A binder at this site had to accommodate two kinds of chemistry at close quarters: the greasy side chains of a methionine and a tryptophan, and the charged tips of nearby arginines and lysines, which are costly to bury without a polar partner. The target was a DNA-binding GntR family transcriptional regulator from Streptosporangiaceae, or possibly one domain of it, and the binder was a 94-residue minibinder. All structures and binding outcomes here were computed, with no affinity measurements behind them.

Target sequence: MIEWREDQPRWQQVAEVIRERIASGAYRPGSRVPSENDLMQEFGIARMTAHKVMKALRAEGSIYTVRGLGSFAGRPDDDQNTAE

Starting design: SERVRRNVELAIKETNAPVSERILDKILRGAAHTIAVADSYTKSGRKEMEGEGKEVTLDDIVSQWALGVIGDYNLPQSYAELLKVAFRKIMLSR

Predicted complex (target, then binder):
Amino acid sequence: MIEWREDQPRWQQVAEVIRERIASGAYRPGSRVPSENDLMQEFGIARMTAHKVMKALRAEGSIYTVRGLGSFAGRPDDDQNTAE
Amino acid sequence: SERVRRNVELAIKETNAPVSERILDKILRGAAHTIAVADSYTKSGRKEMEGEGKEVTLDDIVSQWALGVIGDYNLPQSYAELLKVAFRKIMLSR
Repeated sequence: MIEWREDQPRWQQVAEVIRERIASGAYRPGSRVPSENDLMQEFGIARMTAHKVMKALRAEGSIYTVRGLGSFAGRPDDDQNTAE
Repeated sequence: SERVRRNVELAIKETNAPVSERILDKILRGAAHTIAVADSYTKSGRKEMEGEGKEVTLDDIVSQWALGVIGDYNLPQSYAELLKVAFRKIMLSR
């Protein structure tokens, strides 16, 4: 259970938790990060709040999303996209 | 934005809500941020609901947005109607 600070919107606090998990290696590069539904369940937040979190993390390059598969820590690996 | 502020102020008058300066700041910030990100969320959510054969009403949309702002800024639930009215005005005004 997160202890919410009242001087920041909750989406910002959740985003920081996810950034810390990525930086610490709890989410390794290329590994799956929580979905919006997972964030809603873990943090008890509304879907729009979870959406704000994911949008911010994608915009800063902390995660990337692969349609149909989910969202992942870091940036897409160029080696994974090597053409044959 | 001026559009968000104008419609929030109209919603305060319409609902006769008691809004302090601190509450107003939170509402304005939350509403503006919601509108800024809503194009991607609204398009995605509408497509899923329409693909399931369900009809998404304006009231459904503004209710979800109001819950988001209340949660983000830890606002009393009593502000839900103000926020719904504000978002409805924003969505319908051009």

In the starting model, binder helix 2 presented H33, T34, V37, S40 and Y41 to target W11, R47, M48, H51, K52 and K55. Binder helix 3 set W65 against target M48 and brought G71, D72 and Y73 alongside the target segment from P9 to W11.

## Round 1: D72->Q

The binder mutation D72->Q was predicted to impair binding severely. The aspartate had formed a salt bridge with target K52, hydrogen-bonded to the backbone of W11 and rested against W11 and T49, while its own backbone bonded to that of R10. The variant could not be placed reliably, perhaps because glutamine is both longer and uncharged.

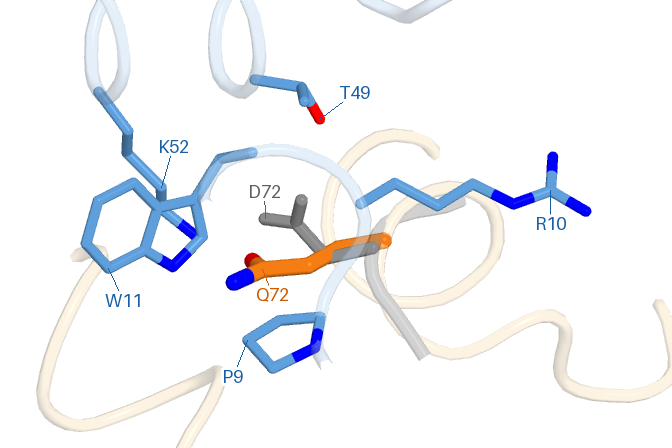
D72->Q overlaid on the earlier pose, with the old side chain in gray, the new one in orange and target P9, R10, W11, T49 and K52 in blue. Here and below, any dashes link polar atoms that lie close in one sampled model; some don't hold up in repeat predictions, and the text doesn't count them.

## Round 2: Y41->T

With Y41->T, the binder underperformed the starting design in silico. The tyrosine had lain against target R47, M48 and H51, whereas the threonine variant had no dependable binding geometry. A short, branched side chain probably could not cover the surface spanned by the ring.

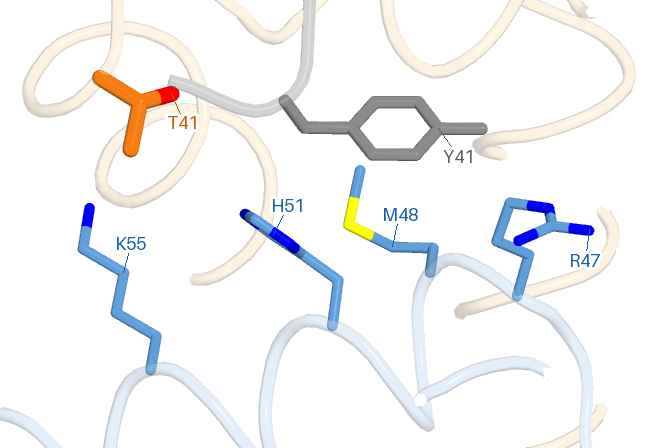
Y41->T overlaid on the earlier pose, beside target R47, M48, H51 and K55.

## Round 3: D72->L

Predicted binding fell sharply with the binder mutation D72->L, and the model of the complex became uncertain. Leucine branches at the same atom as aspartate, but its side chain can neither pair with target K52 nor hydrogen-bond to the W11 backbone. A similar shape was apparently insufficient.

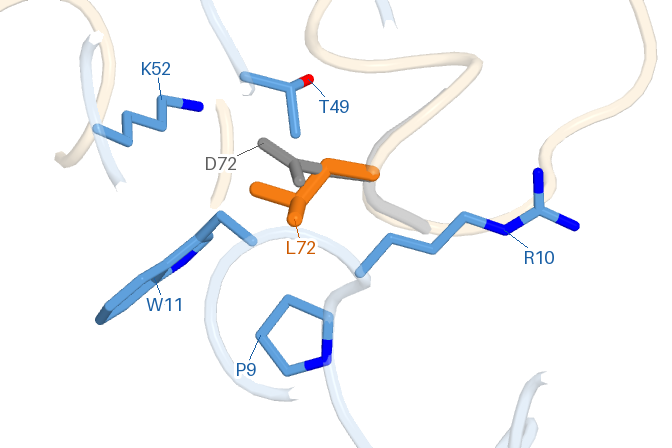
D72->L on the earlier pose, among target P9, R10, W11, T49 and K52.

## Round 4: D72->W

The D72->W binder underperformed by a wide margin in silico and gave no trustworthy pose. Besides removing the charge that had complemented target K52, the mutation put a bulky indole where a small side chain had fitted against W11 and T49. Crowding may have added to the cost.

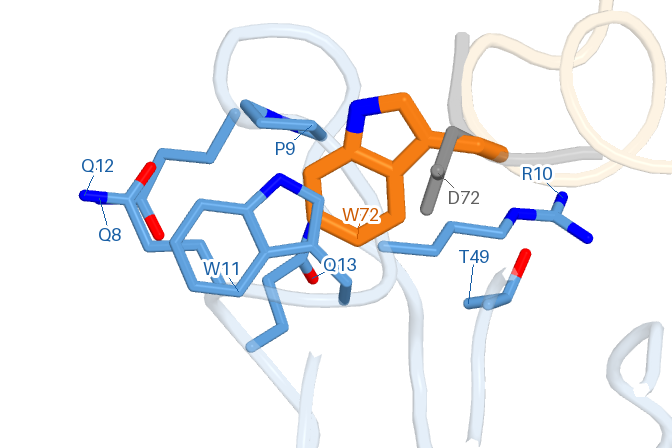
D72->W superimposed on the earlier pose, near target Q8 through Q13 and T49.

## Round 5: H33->I

H33->I, in binder helix 2, was predicted to impair binding. Histidine had hydrogen-bonded to target W11 and leaned against both W11 and K52. The variant's placement was uncertain, but isoleucine has neither a flat ring nor a polar side-chain atom, and either absence could have mattered.

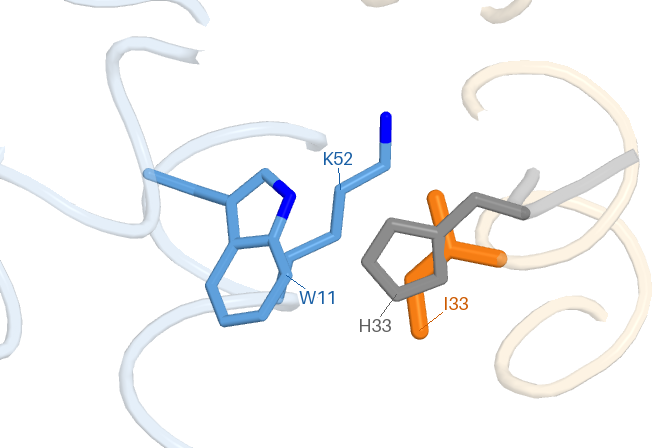
H33->I beside target W11 and K52.

## Round 6: T34->Q

A large loss of predicted binding followed the binder mutation T34->Q. Threonine had touched target M48 while hydrogen-bonding to K52, a dual role suited to its adjacent methyl and hydroxyl groups. No reliable complex emerged with glutamine, whose polar group may have extended too far for this spacing.

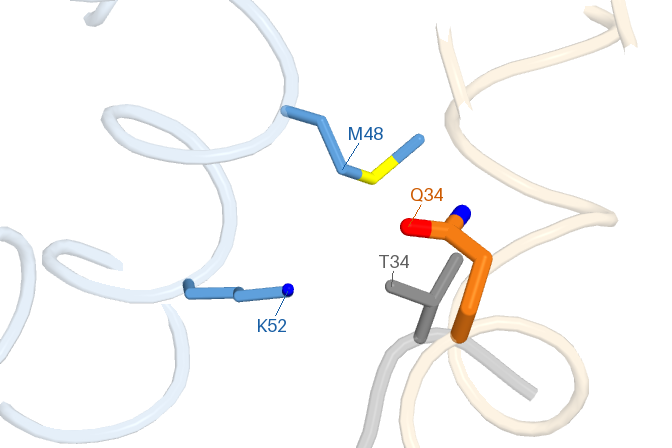
T34->Q with target M48 and K52.

## Round 7: G71->S

G71->S left predicted binding essentially unchanged. The binder's glycine had made a backbone hydrogen bond to target R10, whereas serine only grazed R10, I45, A46 and T49. Meanwhile, binder N74 settled against target R10, possibly offsetting the lost bond. The mutation was not carried forward.

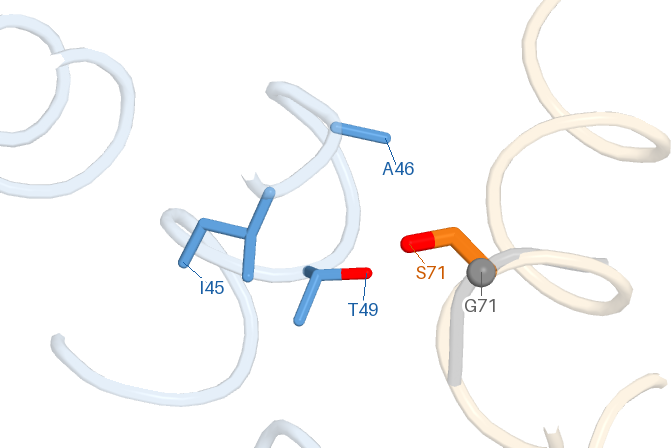
G71->S near target I45, A46 and T49.

## Round 8: V37->M

The binder carrying V37->M underperformed the starting design in silico. Valine had nestled against target M48 and K55, and its replacement left the binding mode unresolved. Since both side chains are nonpolar, the likelier difficulty was the greater length and flexibility of methionine.

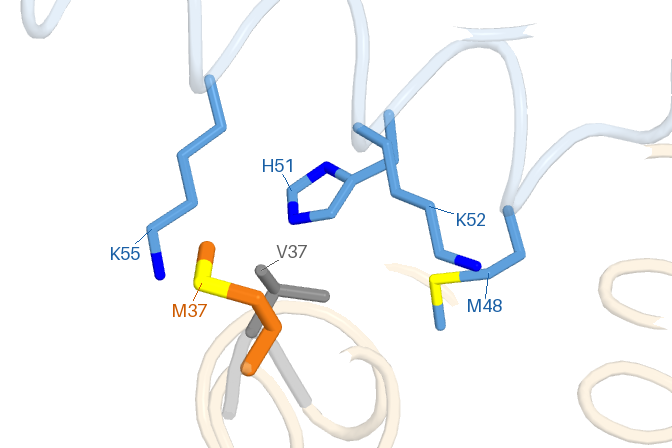
V37->M on the earlier pose, with target M48, H51, K52 and K55.

## Round 9: W65->R

In binder helix 3, W65->R was predicted to impair binding greatly. Tryptophan had supplied a nonpolar partner for target M48, and the arginine variant could not be positioned with confidence. A positive charge was plausibly a poor match for that methionine, particularly with target K52 nearby.

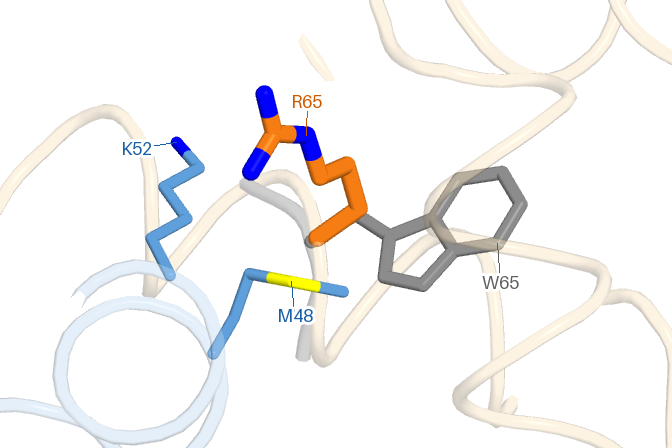
W65->R overlaid on the earlier pose, next to target M48 and K52.

## Round 10: D72->F

The binder mutation D72->F caused a steep drop in predicted binding, with no well-defined complex. Phenylalanine could in principle pack against target W11, but it offers nothing to that residue's polar backbone or to the charge on K52. As with leucine and tryptophan, nonpolar surface seemed no substitute for the carboxylate.

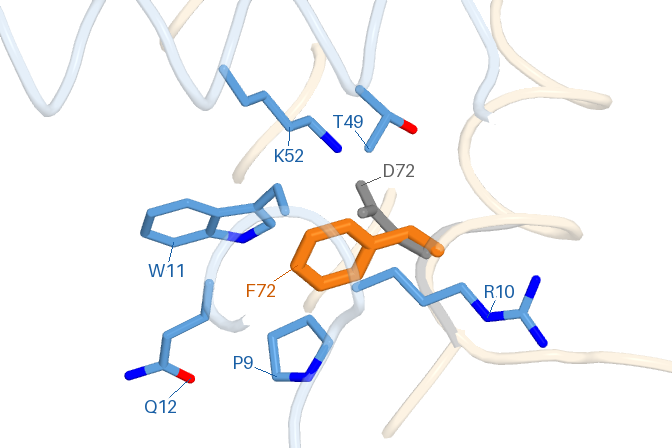
D72->F on the earlier pose, among target P9 through Q12, T49 and K52.

## Round 11: N74->S

N74->S, in a binder loop, underperformed in silico. The asparagine had made only glancing contact with target E6 and R10, yet the serine variant lacked a dependable pose. Those slight contacts did not explain the result.

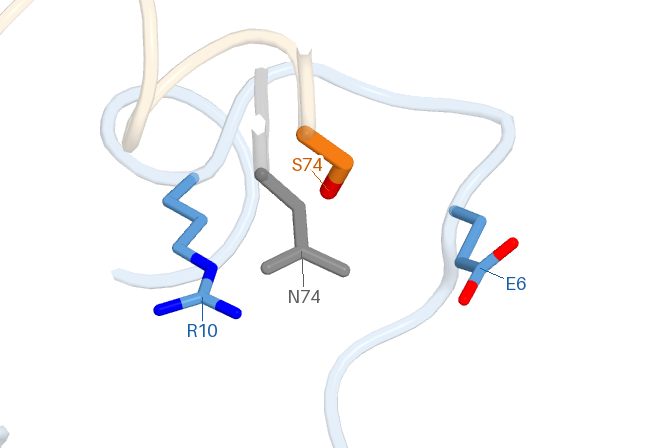
N74->S near target E6 and R10.

## Round 12: Y41->H

Binding was predicted to suffer when the binder took Y41->H, and the variant's orientation on the target was unclear. Histidine retained a ring, but a smaller and more polar one, which may have been less suited to the patch formed by target R47, M48 and H51.

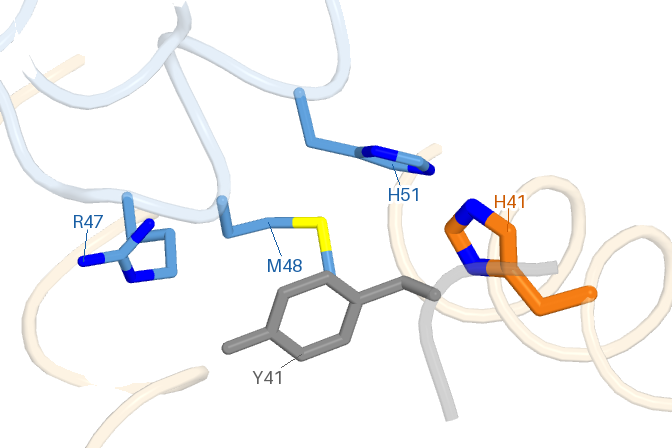
Y41->H superimposed on the earlier pose, with target R47, M48 and H51.

## Round 13: D72->I

The D72->I binder heavily underperformed in silico and yielded no credible pose. Isoleucine removed the charged partner of target K52 and added a branch close to the backbone, which helices tend to disfavor. The lost carboxylate again seemed the simplest explanation. The starting design remained the best design so far.

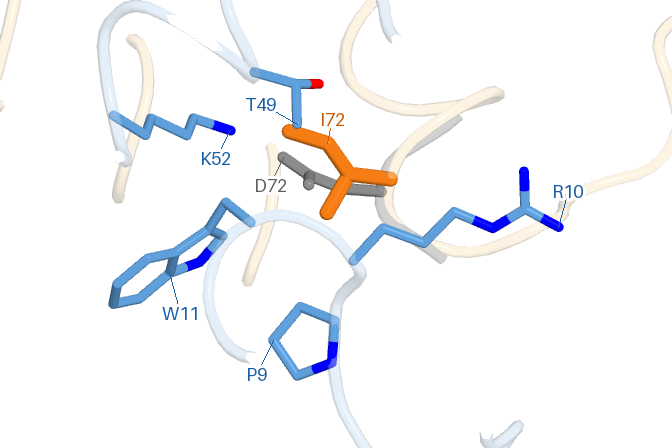
D72->I on the earlier pose, beside target P9, R10, W11, T49 and K52.

## Round 14: W65->M

W65->M was predicted to improve binding and gave the best design so far. The binder's new methionine lay against target M48, as tryptophan had. Elsewhere, binder D72 gained contact with target P9, and binder G71 lost its backbone hydrogen bond to target R10. A slimmer, more flexible side chain may have let helix 3 settle differently while preserving the nonpolar character that arginine had lacked.

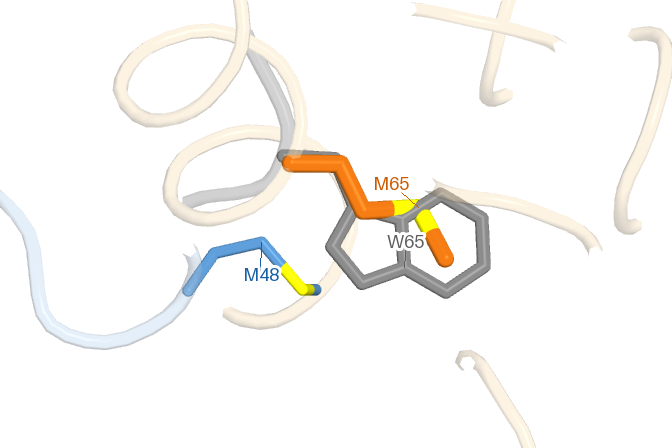
W65->M beside target M48.

## Round 15: G68->Q

Added to the M65 design, G68->Q was predicted to impair binding severely. The binder's glycine had only brushed target A46, M48, T49 and K52, and the variant could not be placed reliably. Helix 3 probably passed too close to the target to admit a glutamine here, so a position with little contact may still have had little spare room.

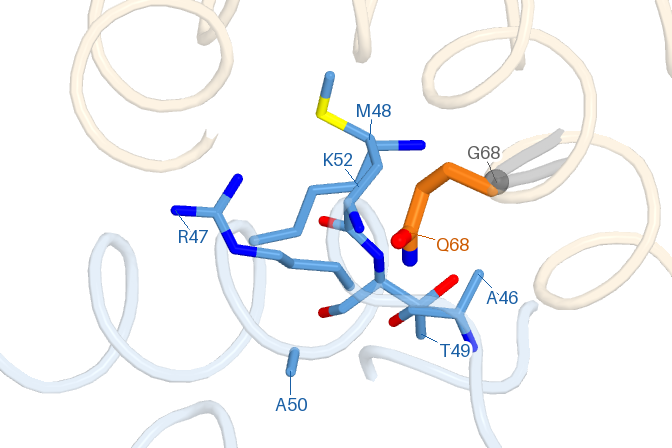
G68->Q overlaid on the earlier pose, with target A46 through A50 and K52.

## Round 16: Y41->F

With Y41->F, the binder far outperformed the M65 design in silico, and the mutation was kept. Like tyrosine, phenylalanine rested against target R47, M48 and H51 and made a backbone hydrogen bond to H51, so the contacts alone did not explain the gain. One possibility was that the tyrosine hydroxyl had been shielded from water without finding a good partner. A preference for a large, nonpolar ring would also fit the threonine and histidine results.

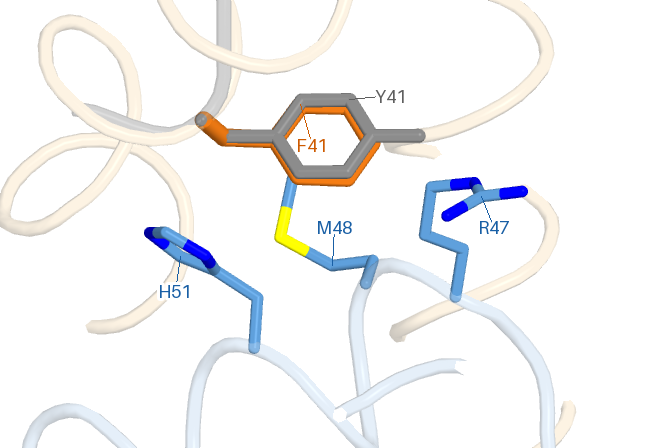
Y41->F with target R47, M48 and H51.

## Round 17: S40->H

S40->H greatly underperformed the best design so far in silico. The binder's serine had hydrogen-bonded to target H51, whereas histidine made no lasting contact with the target. Binder F41 also lost its backbone hydrogen bond to H51, and binder V37 gained one. A close approach between like charges, binder K47 and target R67, disappeared without rescuing the variant. The larger side chain seemed to have upset the fit around H51, and serine was retained.

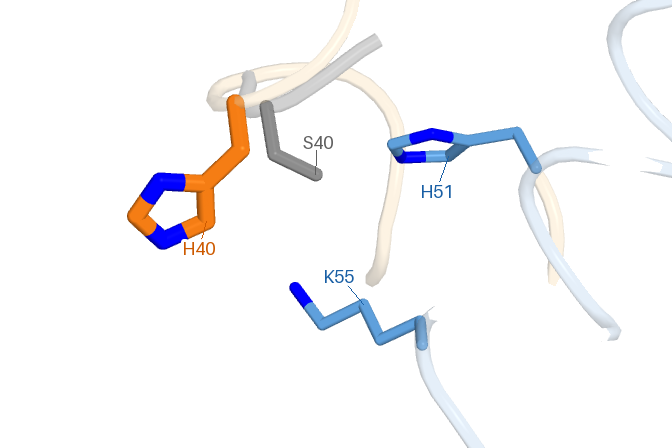
S40->H near target H51 and K55.

## Round 18: D72->M

In the binder carrying F41 and M65, D72->M was predicted to impair binding drastically. Aspartate had fitted against target P9, W11 and T49, with its salt bridge to K52 and hydrogen bonds to the R10 and W11 backbone intact. The variant gave no convincing complex, suggesting that even a flexible side chain could not make up for the missing carboxylate.

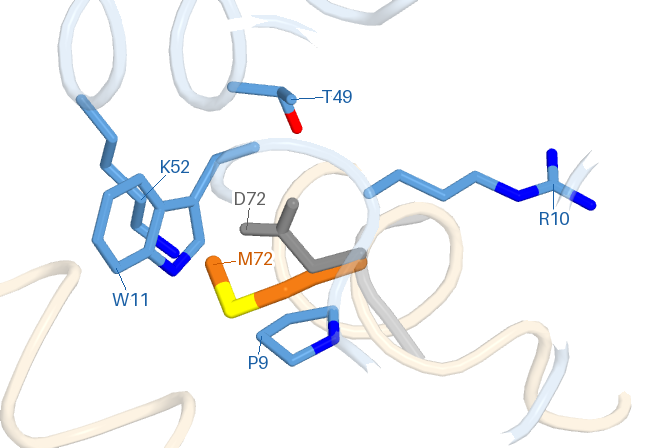
D72->M on the earlier pose, among target P9, R10, W11, T49 and K52.

## Round 19: G45->Y

The G45->Y variant outperformed the best design so far in silico and replaced it. The binder's glycine had made no consistent contact, while tyrosine reached target R47, whose flat guanidinium group and aliphatic stem both suit an aromatic partner. Binder E48 also gained a hydrogen bond to target N37. The benefit may have come from this wider interface, from steadying helix 2 by replacing a glycine, or from both.

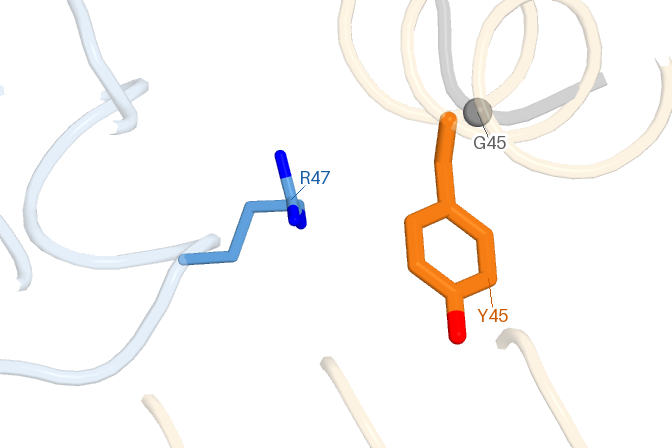
G45->Y beside target R47.

## The resulting design

The best design overall combined W65->M, Y41->F and G45->Y. It far outperformed the starting design in silico, and its interface was predicted with confidence.

Final design: SERVRRNVELAIKETNAPVSERILDKILRGAAHTIAVADSFTKSYRKEMEGEGKEVTLDDIVSQMALGVIGDYNLPQSYAELLKVAFRKIMLSR

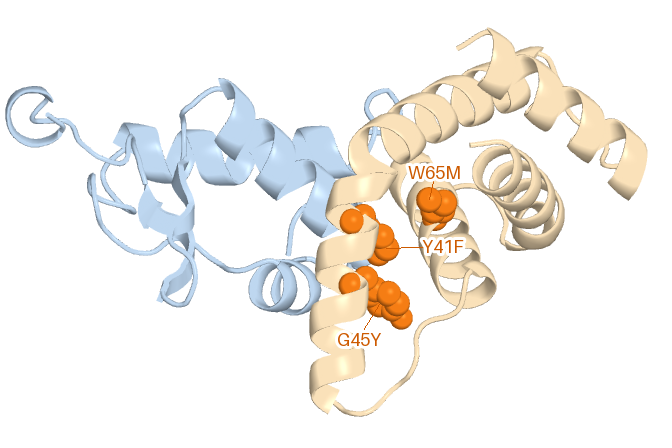
The whole final complex, with the target in pale blue, the binder in pale orange and the mutated side chains F41, Y45 and M65 as orange spheres.

The predictions favored a binder with aspartate at position 72, paired with target K52 and hydrogen-bonded to T49 and the R10 and W11 backbone. Every replacement tested there was far poorer, although none kept the negative charge, so charge and geometry were not fully separated. Along binder helix 2, they favored the polar residues H33, T34 and S40, which hydrogen-bonded to target W11, K52 and H51, respectively.

For packing, the preferred binder side chains were a compact valine at 37, a nonpolar ring at 41, a methionine at 65 against target M48, and a tyrosine at 45 against target R47. At the edges of the final model, binder E48 bonded to target N37 and formed a salt bridge with R47, while binder Y73 and N74 met target P9 and R10. Of these edge positions only 74 was varied, and asparagine was preferred to serine.

The predictions argued against removing the binder's carboxylate at 72, placing a positive charge at 65, using an aliphatic residue at 33 or a smaller polar one at 41, and lengthening the side chains at 34, 37, 40 or 68.